Shaping a nanobody to the loops of a Microbacteriaceae DNA-binding protein

The surface covered by this nanobody consisted mostly of loops. On the target, a DNA-binding protein from Microbacteriaceae, it joined a short proline-rich turn near the N terminus to a longer stretch near the C terminus, where two tryptophans lay among small, flexible residues. All structures and binding changes described here were computed, and none was measured at the bench.

Target sequence: MPEPVDFGAEVAAVVRAIPPAHVMTYGDVAAVLGSRASRAVGKVMAHEGSDLPWWRVVRSGGLPPVHHEARALEQYRVEGTPLRWSRDGASWRLDMRRARWSPSGDGWTDDGPPDEPDEPDGLGG

Starting nanobody: EVQLVESGGGLVQTGDSLRLSCAASGSIGIISLMAWFRQAPGKQRELVARVSDAGIPYYADFAKVRFTISRDTAKQTVYLQMSSLRPEDTAVYYCAVKIRGRSYWGQGTQVTVSS

A model of the two together, with the target as the first chain:
């Protein structure tokens, strides 16, 4: 008998499929699963994050996971994930135009799904 | 410097199969995506298929049934198995890879399908 698929397992499957040098927002992950509960995705990541490429799931506007910014940056450097630095070089965020992943996209278009962040300087600085 | 070498193109007849290969060399870092694109005369270049470093494929609608993409990570090589070829599959086929968010392209291999 097939067992019911739980939300945590579905989140993990989406996250494991994100290629290196690419990211999704918590909302992107939720949307792929037909859910609007990006907060529930965050809870799964908090409980299962050590076994997943957690740095590839980011906040709106390309901000890295809270409390793990330095560790995430190390991973972005290893993978070559595109970043965008502030003009003075004091802060950074993911370059969502280049790094944003969609499981159904071709991965090569400059016009991939547009990043529509809220205020861009929330936690980047 | 990243170099991509495509092979396996040629002239075939409708209904034939053909396997394209593309080997990447000189790469620095993780090849996150490998892909095949094609461009027919007078048309824009279009994705045929891509495959991630984890081996997860994605296909354009026209390719879903008849084509299979795969990669050999040890050889840094991507393949496109094309079956049931049709004259409309005639195009130059390009290998492409993504490394550190940048795209690199091969010079292309011609596939011609005669009726």
């Amino acid at each position: 008998m097939p067992e019911p698929v739980d939300f945590g397992a579905e989140v993990a499957a989406v996250v494991r499929a994100i290629p290196p040098a690419h990211v999704m927002t918590y909302g992107d992950v939720a949307a792929v699963l037909g859910s609007r509960a990006s907060r529930a995705v965050g809870k799964v990541m908090a409980h299962e994050g050590s076994d997943l490429p957690w740095w590839r799931v980011v906040r709106s506007g390309g901000l890295p996971p809270v409390h793990h910014e330095a560790r995430a940056l190390e991973q972005y450097r290893v993978e070559g994930t595109p970043l965008r630095w502030s003009r003075d070089g004091a802060s950074w965020r993911l370059d969502m135009r280049r790094a944003r992943w969609s499981p159904s996209g071709d991965g090569w278009t400059d016009d991939g799904p547009p990043d529509e962040p809220d205020e861009p300087d929330g936690l980047g600085g | 410097e990243v170099q991509l070498v495509e092979s396996g193109g040629g002239l075939v007849q409708t209904g034939d199969s053909l396997r394209l290969s593309c080997a990447a060399s000189g790469s620095i870092g993780i090849i996150s995506l490998m892909a095949w694109f094609r461009q027919a005369p007078g048309k824009q270049r279009e994705l045929v298929a891509r495959v991630s470093d984890a081996g997860i494929p994605y296909y354009a609608d026209f390719a879903k049934v008849r084509f299979t993409i795969s990669r050999d990570t040890a050889k840094q090589t991507v393949y496109l198995q094309m079956s049931s070829l049709r004259p409309e599959d005639t195009a130059v086929y390009y290998c492409a890879v993504k490394i550190r968010g940048r795209s690199y392209w091969g010079q292309g291999t011609q596939v011609t399908v005669s009726s």

Residues are numbered sequentially along each chain, without an antibody numbering scheme. In the starting model, the binder's CDR1 rested on target P19 and P20, CDR2 followed the loop from target W101 to D106, and side chains from CDR1, CDR3 and the framework surrounded target W108. Each variant was built from and compared with the reference, the best design up to that point.

Against the starting reference, R50K was predicted to lose on binding. In CDR2, R50 had lain against target W101, D106 and W108 and donated hydrogen bonds to the backbone of P103, G105 and D106. The variant could not be placed reliably on the target. Lysine keeps the charge but lacks the broad guanidinium group, and in these surroundings it probably could not hold the same stretch of loop.

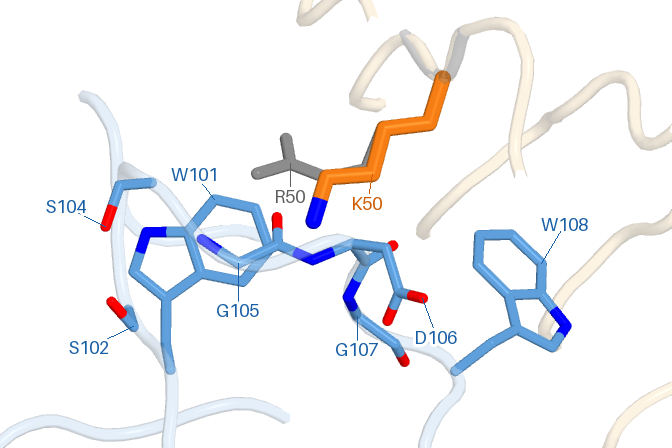
R50K overlaid on the earlier pose near target W101, D106 and W108, with the old side chain gray, the new one orange and target residues blue. These views use one predicted model apiece and draw its polar contacts as dashes; the discussion ignores those that don't recur across predictions.

When K98I was introduced into CDR3, predicted binding weakened. The binder's K98 had leaned on target W108 and hydrogen bonded to the backbone of G107. No dependable pose emerged with isoleucine, whose short, branched side chain offers no hydrogen bond donor, suggesting that the site needed reach and a polar tip.

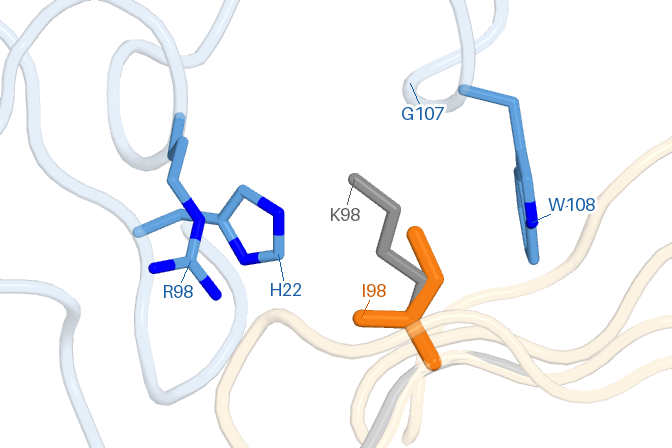
K98I overlaid on the earlier pose near target G107 and W108.

As a variant of the reference, Y58F was expected to bind about equally well. This CDR2 tyrosine had contacted target S104 and G105 and hydrogen bonded to the S104 backbone, whereas phenylalanine only grazed P103, S104 and G105. The hydroxyl apparently added little overall, and the reference kept its tyrosine.

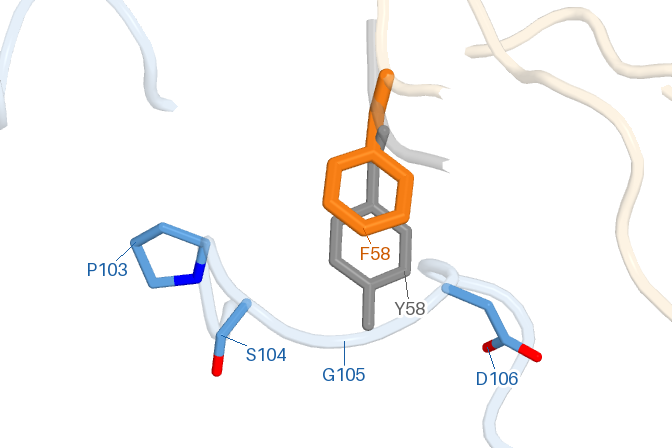
Y58F beside target P103, S104 and G105.

Compared with the reference, S52Y likely lost on binding. The small CDR2 serine had only brushed target P19, and the tyrosine variant had no well-defined position on the target. There may have been too little room for an aromatic ring.

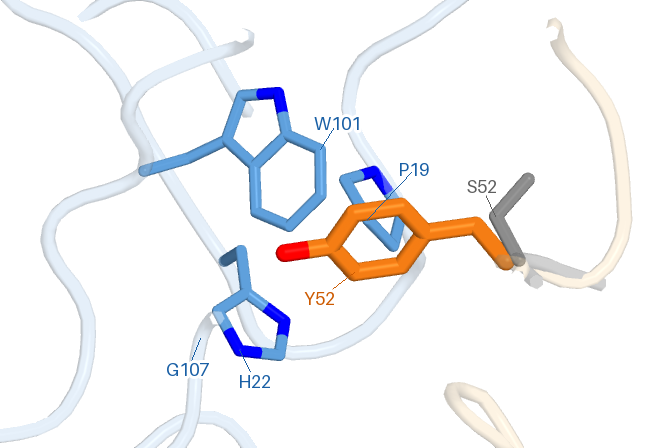
S52Y overlaid on the earlier pose near target P19 and W101.

With S32P in CDR1, modelled binding weakened. S32 had sat against target P20, and the proline variant gave no trustworthy complex. Proline removes both the hydroxyl and the backbone NH and restricts the chain, any of which could have disturbed this close approach.

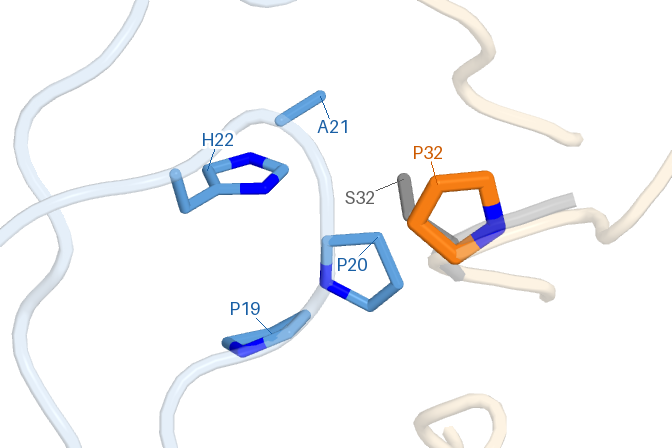
S32P overlaid on the earlier pose near target P19 and P20.

S32V, at the same position, was a weaker predicted binder, again with an uncertain pose. Valine leaves the backbone NH intact, so proline's rigidity could not explain both results. A preference for a small, polar residue beside target P20 would account for the two.

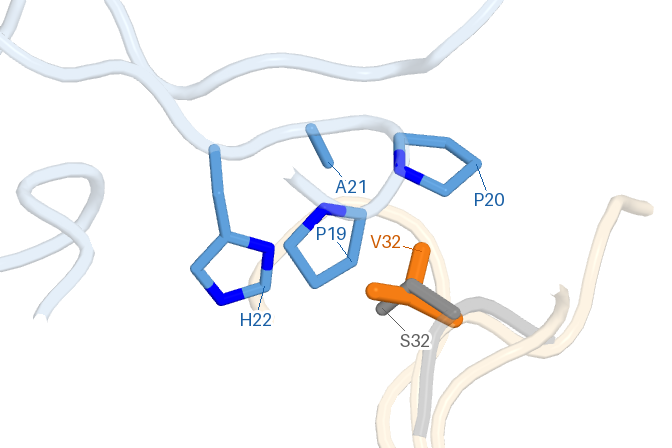
S32V overlaid on the earlier pose near target P19 and P20.

Against the reference, the combination of S32E, Y58D and R100Y likely lost on binding. It replaced the binder residues touching target P20, S104 and G105, and G80, respectively, and left no credible pose. Added negative charge near an already acidic target loop may have hurt, but no single mutation could be blamed.

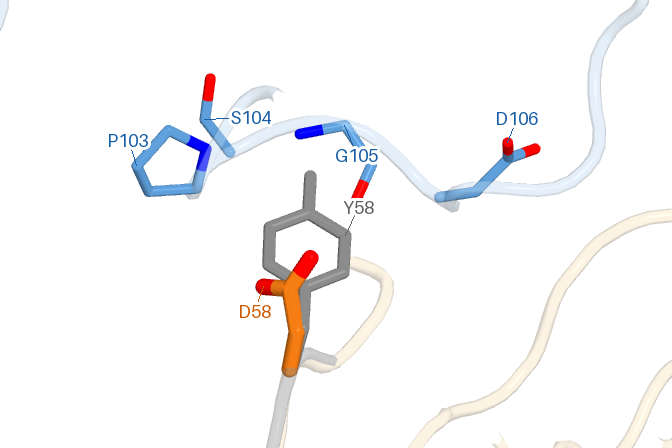
Y58D, one of the variant's mutations, overlaid on the earlier pose near target S104, G105 and D106.

Introducing I30R into CDR1 weakened predicted binding. I30 had rested on target P20 and E79. Although arginine might in principle pair with that glutamate, the variant found no settled placement. A compact hydrophobic side chain probably suited the proline ring better.

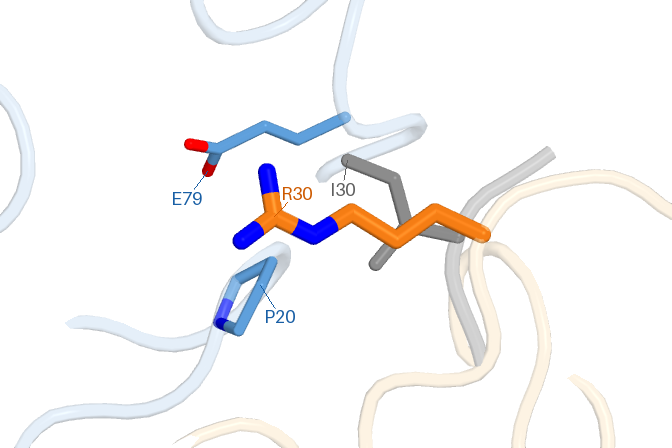
I30R overlaid on the earlier pose near target P20 and E79.

As a variant of the reference, L33N was also a weaker binder in the calculation. This CDR1 leucine had bridged target P19, W101 and W108, and with asparagine the complex was poorly defined. Asparagine may have given up contact with these rings without reaching a hydrogen bond partner in return.

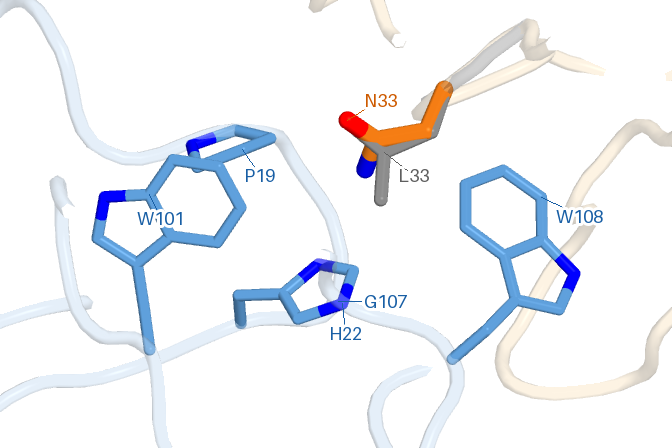
L33N overlaid on the earlier pose near target P19, W101 and W108.

Set against the reference, S32Y, A35I and D53S together were predicted to lose on binding. The binder's S32 and D53 had both touched target P20, while A35 lay against W108. No reliable pose was obtained. Enlarging two small interface residues could have caused crowding, although the three effects could not be separated.

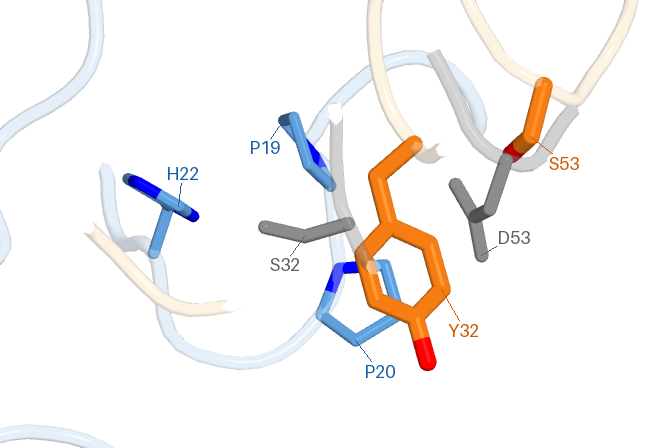
S32Y and D53S near target P19, P20 and H22.

When K98R was introduced, predicted binding improved. Arginine kept lysine's contact with target W108 and replaced the hydrogen bond to G107 with bonds to target H22 and the backbone of target R98. Elsewhere in CDR3, the binder's R100 backbone and R102 engaged target R98, and S103 bonded to the T109 backbone. The longer side chain, with its several donors, seemed to tie separate parts of the target to CDR3. This variant became the reference.

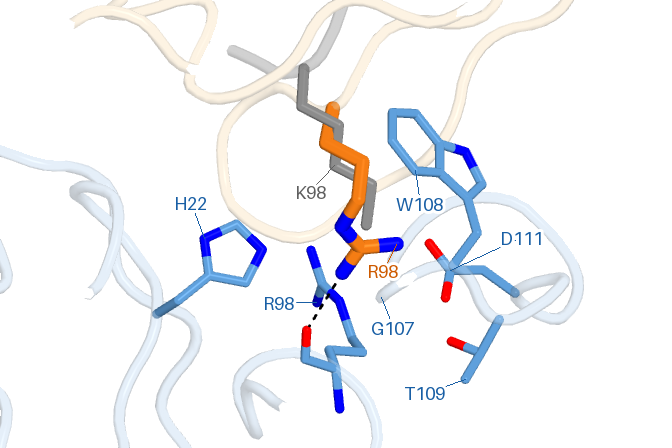
K98R among target H22, R98, G107 and W108.

The variant carrying L33E, R50K and S52T was a far stronger predicted binder than that reference. E33 gave up leucine's contact with target P19 but stayed against both tryptophans and hydrogen bonded to W101, whose indole NH is a natural partner for a carboxylate. K50 bonded to the backbone of target S102 and S104, in place of arginine's bonds to P103, G105 and D106. T52 lightly touched target A17 and W101, where serine had made no consistent contact.

Neighboring contacts shifted too. The binder's S32 moved its packing from target P20 to P19, and its R98 gained a bond to the G107 backbone, while L47 left D106 and Y58 lost its bond to S104. R50K had fared poorly alone in the starting design, so its effect evidently depended on context, perhaps on the opposite charge of E33. None of the three mutations could be credited individually, and all were carried forward.

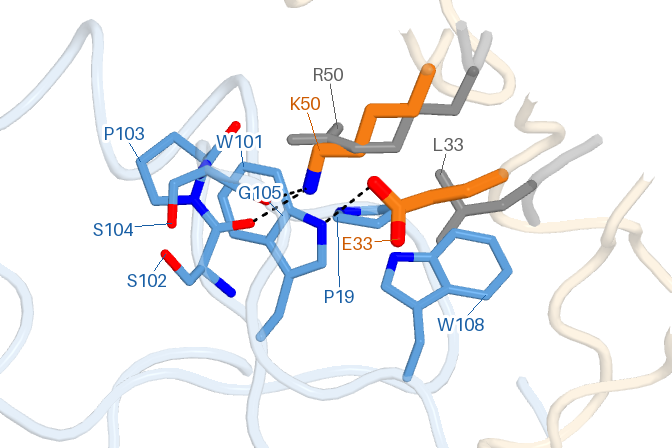
R50K and L33E beside target W101, S102, S104 and W108.

Against this new reference, Y58F likely won on binding. The tyrosine now lay on target P103 and S104 with no hydrogen bond, and phenylalanine settled against W101 and P103. With the hydroxyl no longer engaged, a plain ring presumably fitted this nonpolar patch better, which would explain why the same mutation had earlier been neutral. F58 was retained.

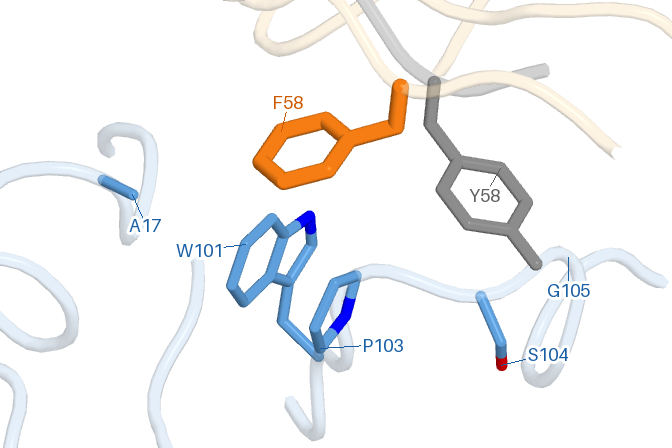
Y58F beside target W101, P103 and S104.

With F58I introduced next, modelled binding weakened. Isoleucine touched the same target residues, W101 and P103, so the contacts alone did not explain the loss. A flat ring may have covered them better than a branched chain.

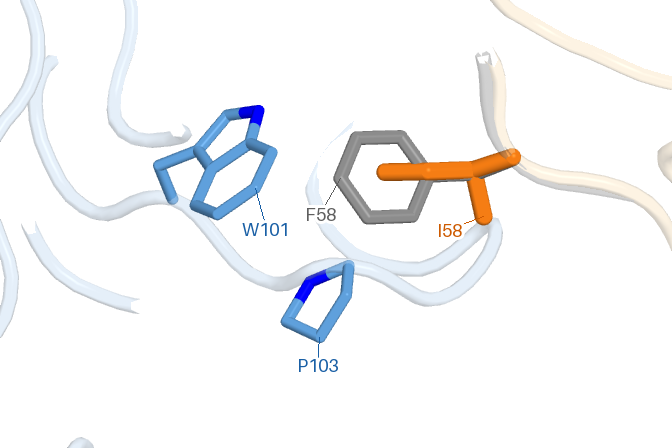
F58I beside target W101 and P103, with the previous binder overlaid on the new pose.

As a variant of the reference, R100I was predicted to be a far weaker binder. The binder's R100, in CDR3, had rested on target G80, whereas isoleucine only skimmed A21, G80, P82 and R98. The binder's I30 also left target P20, S32 lost a hydrogen bond to the P20 backbone, and binder R98 parted from H22. The long arginine may therefore have steadied this whole side of the interface.

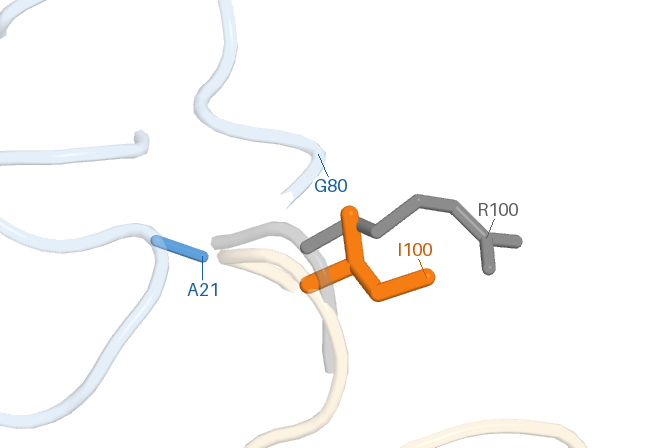
R100I near target A21 and G80.

Relative to the reference, Y104W likely tied on binding. This CDR3 tyrosine had made only glancing contact with target P113, and tryptophan found no lasting partner. The position appeared peripheral, and tyrosine was kept.

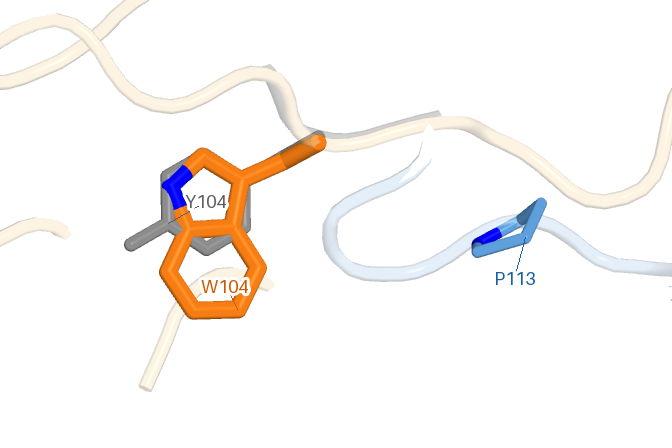
Y104W near target P113.

Introducing R98Y into the binder greatly weakened predicted binding. Tyrosine still lay against target H22 and W108 but lost arginine's hydrogen bonds to the backbone of target R98 and G107. In CDR1, I30 and S32 lost their hold on target P20, and new contacts from S32 to H22 and from E33 to P19 and W101 did not compensate. Taken with the isoleucine result, this suggested that a long, positively charged donor mattered more here than packing alone.

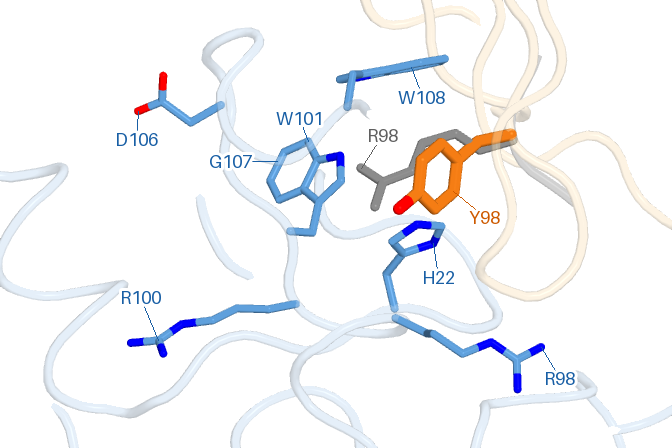
R98Y among target H22, R98, G107 and W108.

The variant combining G101V, S103A and Y104I in CDR3 was a far weaker binder by prediction. V101 pressed on target A21, H22 and P82, in a region glycine had only brushed. A103 touched W108 but lost serine's hydrogen bond to the T109 backbone, and I104 made no consistent contact. The binder's R98 and W105 also lost their bonds to the backbone of target R98 and T109, respectively. Gains at E33, K50 and F58 did not offset this. CDR3 may have been pushed out of place, though the responsible mutation was not isolated.

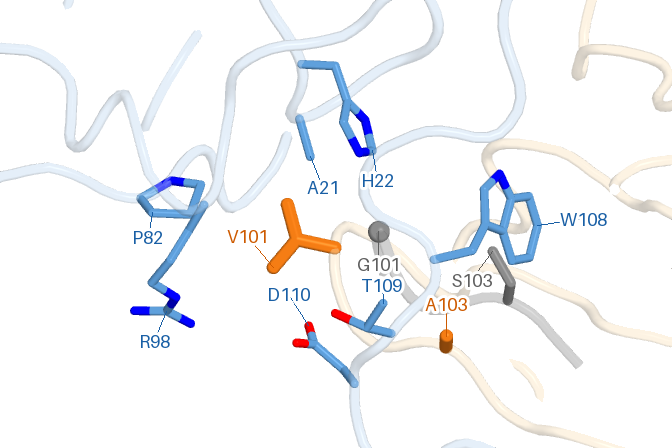
G101V and S103A near target A21, H22, P82, W108 and T109.

The best design overall carried L33E, R50K, S52T, Y58F and K98R. Its modelled interface was well defined, and it was predicted to bind far better than the starting nanobody.

Final nanobody: EVQLVESGGGLVQTGDSLRLSCAASGSIGIISEMAWFRQAPGKQRELVAKVTDAGIPFYADFAKVRFTISRDTAKQTVYLQMSSLRPEDTAVYYCAVRIRGRSYWGQGTQVTVSS

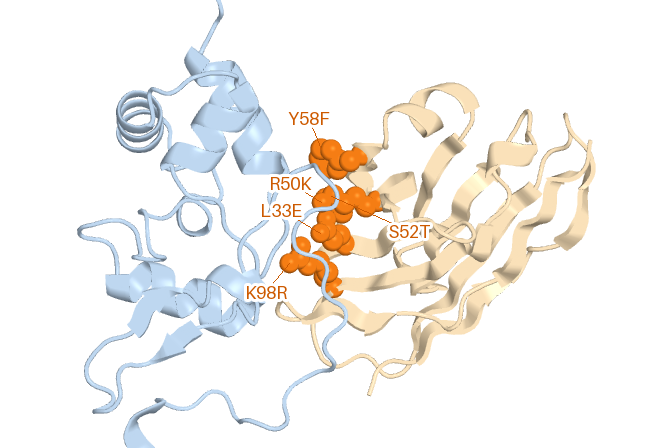
The final complex, with the target pale blue, the binder pale orange and side chains that differ from the start shown as orange spheres.

The predictions favored a binder that enclosed the target's tryptophans and hydrogen bonded to the exposed backbone around them. Target W108 was held by binder E33, A35, F37, A96, R98 and W105, while target W101 met the carboxylate of E33 and the ring of F58. Arginine was the preferred residue at binder position 98, reaching the backbone of target R98 and G107. Lysine at position 50 was favored only in a design that also had E33, T52 and R98. Binder S103 and W105 bonded to the T109 backbone, and framework R45 formed a salt bridge with target D110.

Around target P19, P20 and G80, the predictions favored keeping hydrophobic I30, small polar S32 and long, charged R100 in the binder. They argued against replacing S32, putting tyrosine at 52 or asparagine at 33, exchanging the ring at 58 for isoleucine, and trading the arginines at 98 or 100 for hydrophobic side chains.